Mutating a minibinder against Cas2

The target is the bacterial CRISPR-associated endoribonuclease Cas2.

Target sequence: MYYVVTYDICTDTKPGQKRLRRIAQICVNHGQRVQKSVFECKLDDTQYIQLVAQLRDTIRPDEDSVRIYRVQDFSRKTLVSLGREVGIDFDAPWIV

Starting binder sequence: GSSKNLTINYAFYYLDDGDHLLSAEVYESKDNYKSYLITRKKDYLILFDKDEGKEYIVKNIKELRKYIPEDYYELIKKVAIEYNMDPGDNV

This is the structural model for those sequences.
Amino acid sequence: MYYVVTYDICTDTKPGQKRLRRIAQICVNHGQRVQKSVFECKLDDTQYIQLVAQLRDTIRPDEDSVRIYRVQDFSRKTLVSLGREVGIDFDAPWIV
Amino acid sequence: GSSKNLTINYAFYYLDDGDHLLSAEVYESKDNYKSYLITRKKDYLILFDKDEGKEYIVKNIKELRKYIPEDYYELIKKVAIEYNMDPGDNV
């Protein structure tokens, strides 16, 4: 089954920055990053339950949001960047 | 000038129930961007502002401008029109 996972983690604090890194790693373990905070995950029922449990155990519901959408397909034809090219690499770590 | 060079990175999906989902990230720079989710329902759109954590129900693409800065809205509108995000086209 095809899922789109999107999140916004509050990083105003060091604990929030740690949650962001862990959420991103959980998502990388289950799928591919297509936007900074958006992952495409193809999961069976067991993997879906595991993903939800790991995300729930990590987020702070009063500060963070996570949404999971069940979609029909990950059509690559629908991923287009418009505007001037900014050269953003969603898979590479940003240098700090 | 106060003009900004904005870019949009987006992904479009058909939800399992046949609704449309548009995920948009609008960048002012590499580290400065805003994220929106727009879900087309039968008769309305749901706009989720990810950064605020708030949802808005609006009638159509035009009304998104109530909740999105004008420059960002113009980019999002172009994509939303291309992918038929306006509700009410049910002929």

Every structure and every effect on binding here is a computed prediction, not a measurement.

1. The first variant changes binder Y to S at position 14 and F to Q at position 48. Y14 pairs backbones with target Q72 and rests against it, while F48 lies against target R67. Predicted binding verdict: worsened. Serine keeps the backbone bond, but both side-chain contacts fade and the binder shifts. Backbone pairing probably needs support from nonpolar packing.

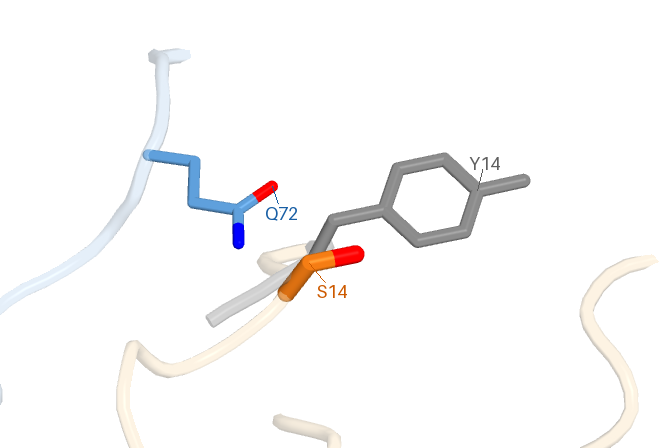
Y to S at position 14 beside target Q72, with the old side chain gray, the new one orange and target residues blue. In every panel, a dashed line is a polar contact in that particular model; the text follows the consensus of the predictions, so the two can differ.

2. Binder L goes to Y at position 15, against target Y69, and Y to E at position 27, against target K36 and I88. With these mutations, the modelled interaction is undermined. Y15 keeps leucine's contacts and E27 forms a salt bridge with target K36, but several hydrogen bonds disappear, including the backbone pairing of binder D16 with target R70. Those losses may outweigh the new bridge.

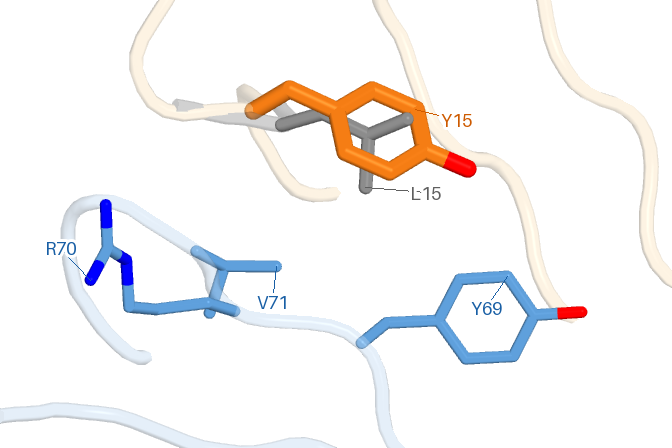
L to Y at position 15, with target Y69, R70 and V71.

3. The binder takes Y to L at position 14, beside target Q72, and A to V at position 24, which only grazes target Q35. The prediction suggests better binding, and this variant becomes the incumbent. The contacts are unchanged and do not explain the gain. Valine's preference for strands could help, but neither mutation is tested alone.

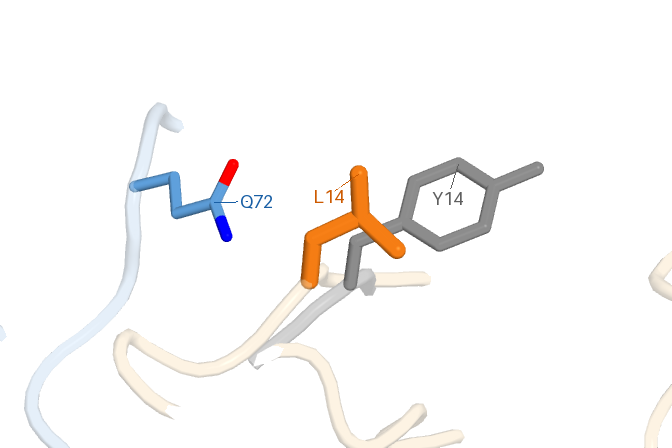
Y to L at position 14, next to target Q72.

4. Two binder loop residues change: L to A at position 6 and K to E at position 50. L6 pairs backbones with target G83, while K50 hydrogen bonds to target T6, Y7 and S37 and lies against D8. The pair is predicted to strongly disfavor binding. A6 loses the pairing, and E50 loses the bond to target S37. Putting a carboxylate against target D8 probably adds repulsion.

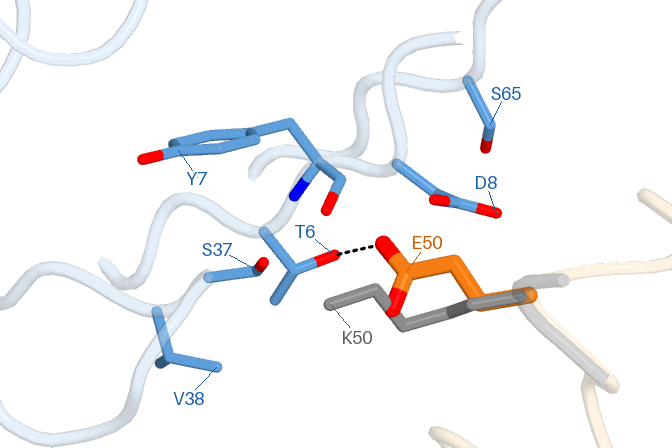
K to E at position 50, among target T6, Y7, D8 and S37.

5. Binder T becomes H at position 7, where it touches target S81, and Y becomes W at position 33, against target K36. After these mutations, the binder is expected to lose affinity relative to the incumbent. H7 meets target V86 instead, W33 stays on target K36, and binder Y13 loses contact with target S75. A disturbed first strand is a plausible cause.

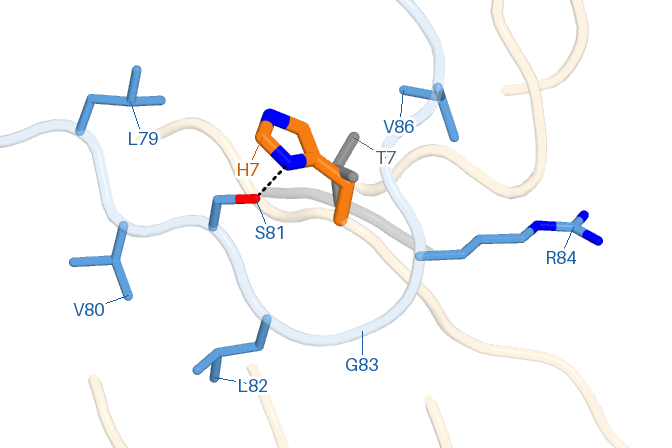
T to H at position 7, near target S81 and V86.

6. This variant has N to Q at position 5, which brushes target R84, and Y to R at position 33, beside target K36. The bottom line is poorer predicted binding. Q5 finds no lasting partner, and R33 brings a positive charge next to target K36, which also loses its contacts with binder Y27 and K30. Repulsion is the likely problem.

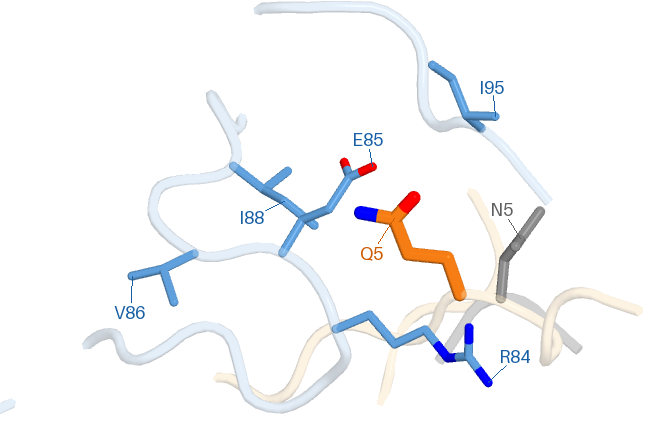
N to Q at position 5, with target R84, E85 and V86.

7. The mutations are D to E at position 16 and E to L at position 55. Binder D16 has a backbone bond and a salt bridge to target R70, and E55 bridges to target R67. The computed verdict is that binding worsens. E16 preserves aspartate's contacts, whereas L55 has no stable contact, which points toward the missing salt bridge.

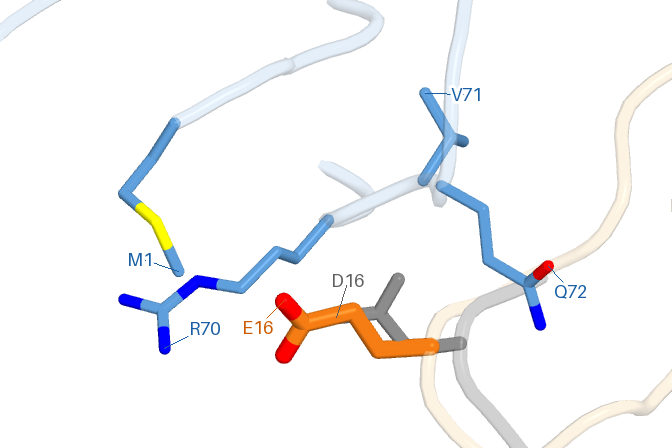
D to E at position 16, with target R70, V71 and Q72.

8. Next come Y to H at position 13 and K to H at position 50. Binder Y13 nestles among target V4, V71, F74 and S75 and hydrogen bonds to E40, while binder K50 bonds to target T6, Y7 and S37. The modelled interaction is severely undermined. H13 keeps the same partners, but H50 holds only target T6. Histidine probably lacks the reach to replace lysine, though the smaller ring at 13 may also cost something.

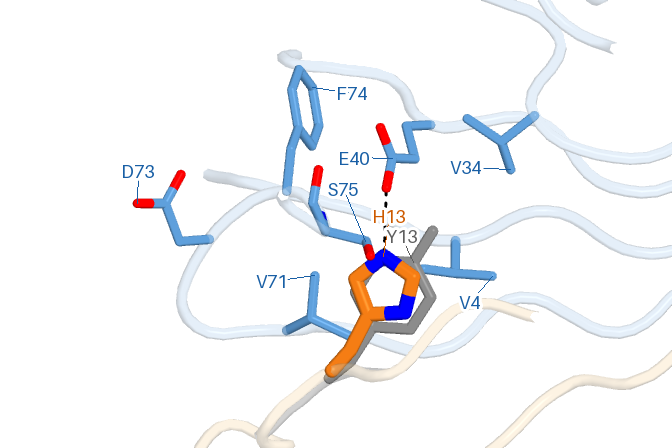
Y to H at position 13, among target V4, E40, V71 and F74.

9. Both binder residues lying against target R67 change: F to E at position 48 and E to W at position 55. The calculation suggests much poorer binding. E48 takes over the salt bridge and W55 supplies packing, but binder K50 loses its bond to the backbone of target Y7. The ring and the acid apparently cannot just trade places.

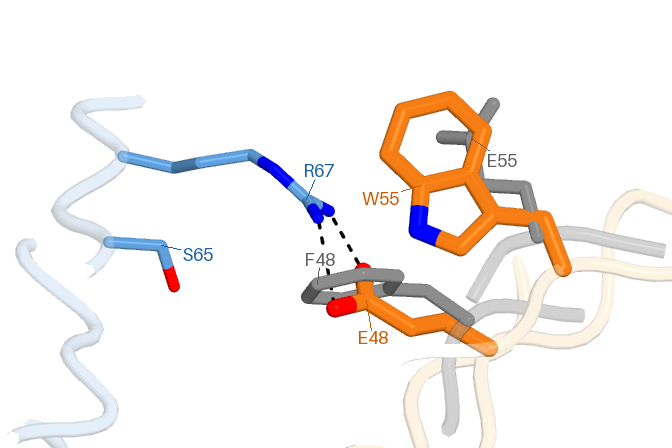
F to E at position 48 and E to W at position 55, with target S65 and R67.

10. Binder Y goes to R at position 13, by target V4, E40 and V71, and E to P at position 25, where glutamate bonds to the backbone of target K36 and S37. Together they heavily disfavor predicted binding. The binder cannot be placed reliably, so there are no contacts to read. A charge in a partly nonpolar site and a proline within a strand are both plausible causes.

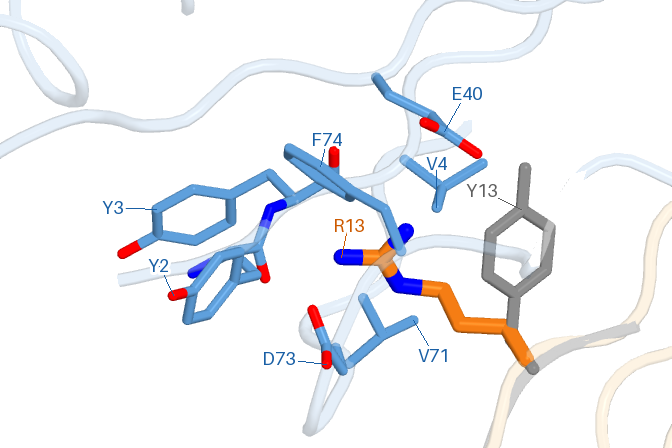
Y to R at position 13, overlaid on the earlier design's pose, near target V4, E40 and V71.

11. The binder takes I to V at position 8, which skims target L79 to S81, and E to R at position 25, beside target Q35, K36 and S37. Expected affinity falls far below the incumbent's. V8 remains peripheral. R25 holds only target K36, and binder Y27, K30 and K50 each lose a contact. A long cation probably suits this lysine-bearing target loop poorly.

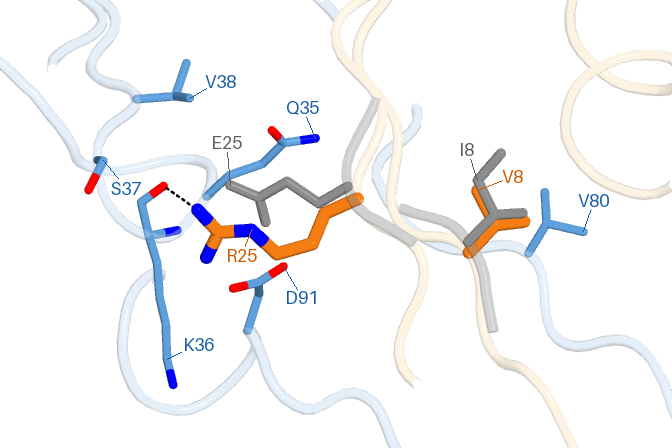
E to R at position 25 and I to V at position 8, with target Q35, K36, S37 and V80.

12. Binder Y becomes R at position 10, against target T78 and V80, and F becomes M at position 48, against target R67. The upshot is poorer predicted binding. M48 keeps its partner and R10 forms a salt bridge with target D91, but the binder shifts, and its T7, Y13 and K50 each give up a contact. The bridge seems not to repay that displacement.

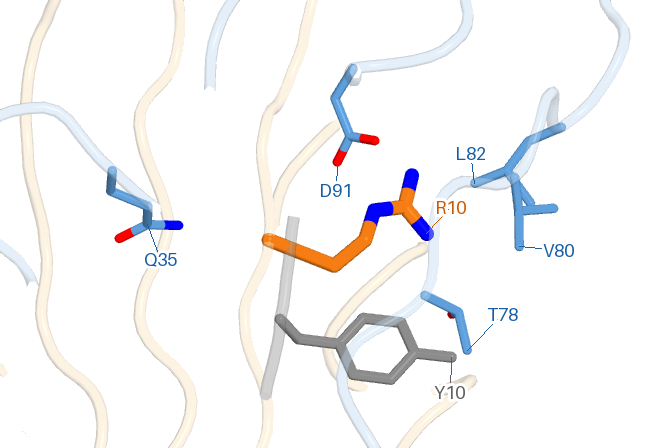
Y to R at position 10, with target T78, V80 and D91.

13. This variant has A to N at position 11, in light contact with target Q35 and S75, and D to E at position 51, near the like-charged target D8. Predicted binding verdict: improved, and both mutations join the incumbent. N11 hydrogen bonds to target Q35 and S75 and touches V34, while E51 hardly meets target D8. Added polar bonds and eased repulsion could each contribute.

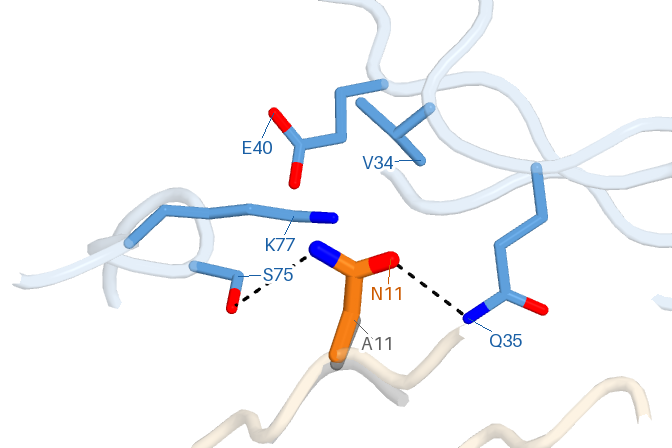
A to N at position 11, among target V34, Q35 and S75.

14. Binder L goes to I at position 15, against target Y69, and E to K at position 55, the salt-bridge partner of target R67. As a result, the computed interaction weakens. I15 keeps leucine's contacts, but K55 faces a like charge, and binder E25 and K50 lose hydrogen bonds. As in variant 7, position 55 appears to need an acid.

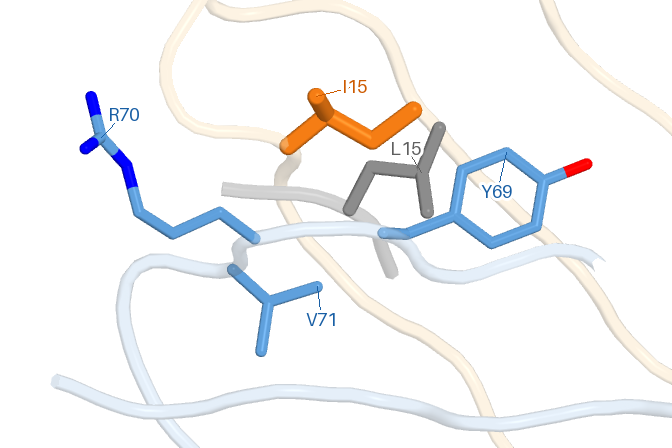
L to I at position 15, beside target Y69, R70 and V71.

15. The mutations are Y to F at position 13, which hydrogen bonds to target E40, and F to V at position 48, which leans on target R67. Modelling suggests poorer binding. V48 keeps its partner and F13 retains most of the packing, but the bond to target E40 and the contact with F74 are gone. The tyrosine hydroxyl likely matters, although shrinking residue 48 may share the blame.

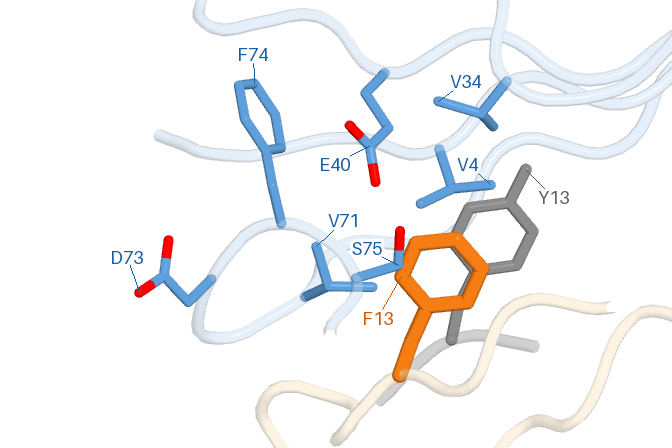
Y to F at position 13, with target V4, E40, F74 and S75.

16. Binder S becomes A at position 23, where it hydrogen bonds to target Q35, and Y becomes W at position 33, against target K36. The pair is predicted to favor binding and is carried forward. A23 keeps only its backbone bond, W33 covers target K36 and S37, and binder Y10 gains contacts with target K77. The wider ring may help, but it also appeared in the losing variant 5, so any benefit may depend on the surrounding sequence.

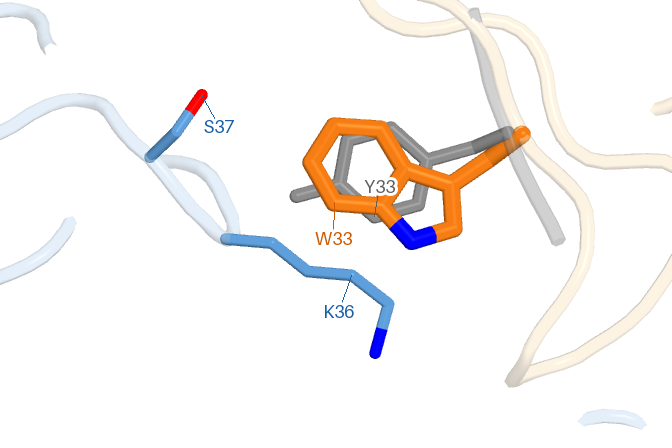
Y to W at position 33 by target K36 and S37, with the old binder overlaid on the new pose.

17. The binder takes L to V at position 14, paired with target Q72, and E to K at position 51, which scarcely reaches target D8. It is expected to gain affinity over the incumbent, which it replaces. V14 keeps the same contacts, and K51 forms a salt bridge with target D8. Charge complementarity is the likeliest reason, though valine may also steady the strand.

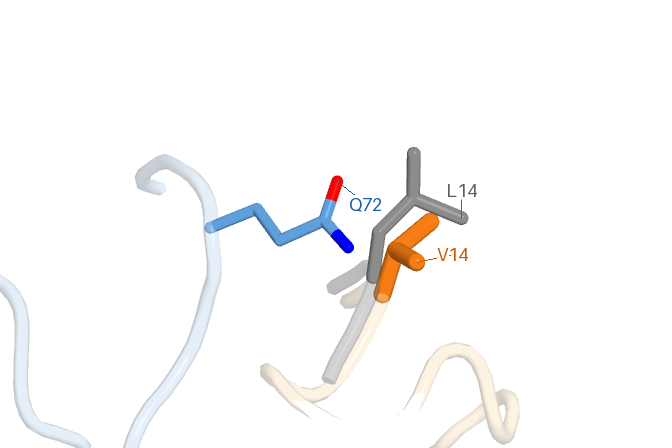
L to V at position 14, next to target Q72.

18. Binder N goes to I at position 5, which has no settled partner, and Y to Q at position 10, now only lightly touching target Q35 and K77. The net result is far poorer predicted binding. No dependable complex emerges, so contacts cannot explain the drop.

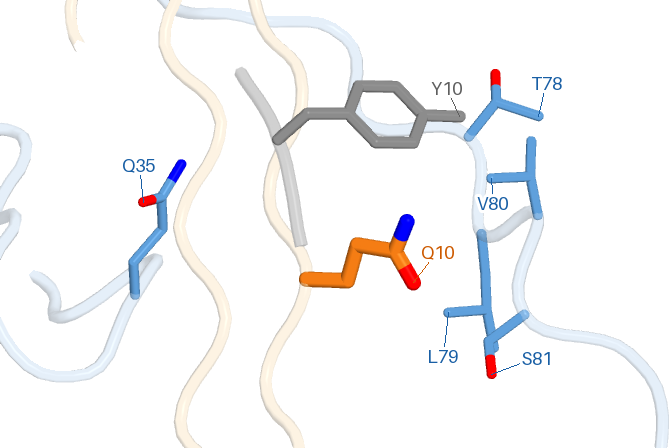
Y to Q at position 10, overlaid on the earlier design's pose, near target Q35, T78 and V80.

19. This variant has Y to S at position 10, which brushes target Q35 and K77, and L to V at position 15, which rests on target Y69 and bonds through its backbone to Q72. The computed verdict is much worse binding. Both new residues make only glancing contacts, the binder shifts, and its first strand loses contacts with target S75 and K77. Every variant replacing binder Y10 moves or loses the pose, so that ring may help position the strand.

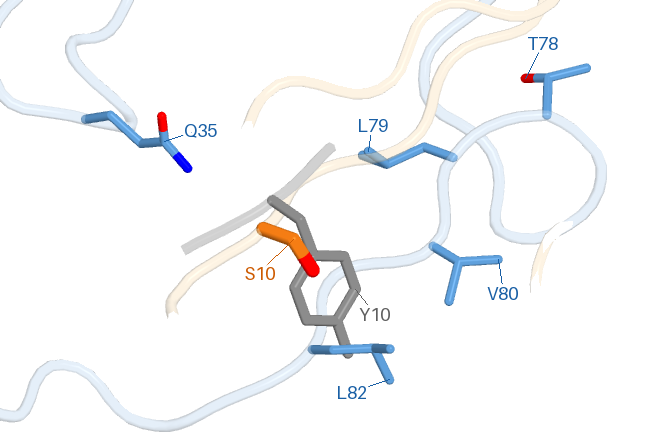
Y to S at position 10, with target Q35, V80 and L82.

The best design overall is variant 17, predicted to bind far better than the start, with a confidently modelled interface. It carries the new residues N11, V14, A23, V24, W33 and K51.

Final binder sequence: GSSKNLTINYNFYVLDDGDHLLAVEVYESKDNWKSYLITRKKDYLILFDKKEGKEYIVKNIKELRKYIPEDYYELIKKVAIEYNMDPGDNV

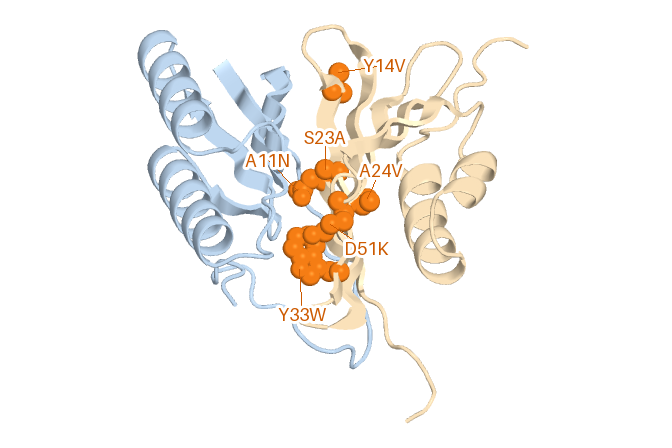
The final complex, with the target pale blue, the binder pale orange and side chains that differ from the start as orange spheres.

Because the mutations came in pairs, preferences at single positions are inferences. The predictions favor a binder whose first strand and following loop make backbone bonds to target R70, Q72 and S75. Along that stretch they favor asparagine at 11 for target Q35 and S75, tyrosine at 13 for packing and a bond to target E40, an aliphatic residue at 14, and leucine at 15 against target Y69.

Around this strand, the preferred charges complement the target. Binder acids at 16 and 55 meet target R70 and R67, with binder F48 also against R67. Binder K50 reaches hydrogen-bond partners at target T6, Y7 and S37, and binder K51 pairs with target D8. The target's K36 and S37 loop is best served by glutamate at 25 and aromatic rings at 27 and 33.

The predictions argue against cations facing target K36 or R67, acids beside target D8, proline at binder position 25, and replacing binder Y10. They also favor keeping existing hydrogen bonds and packing over trading them for a new salt bridge.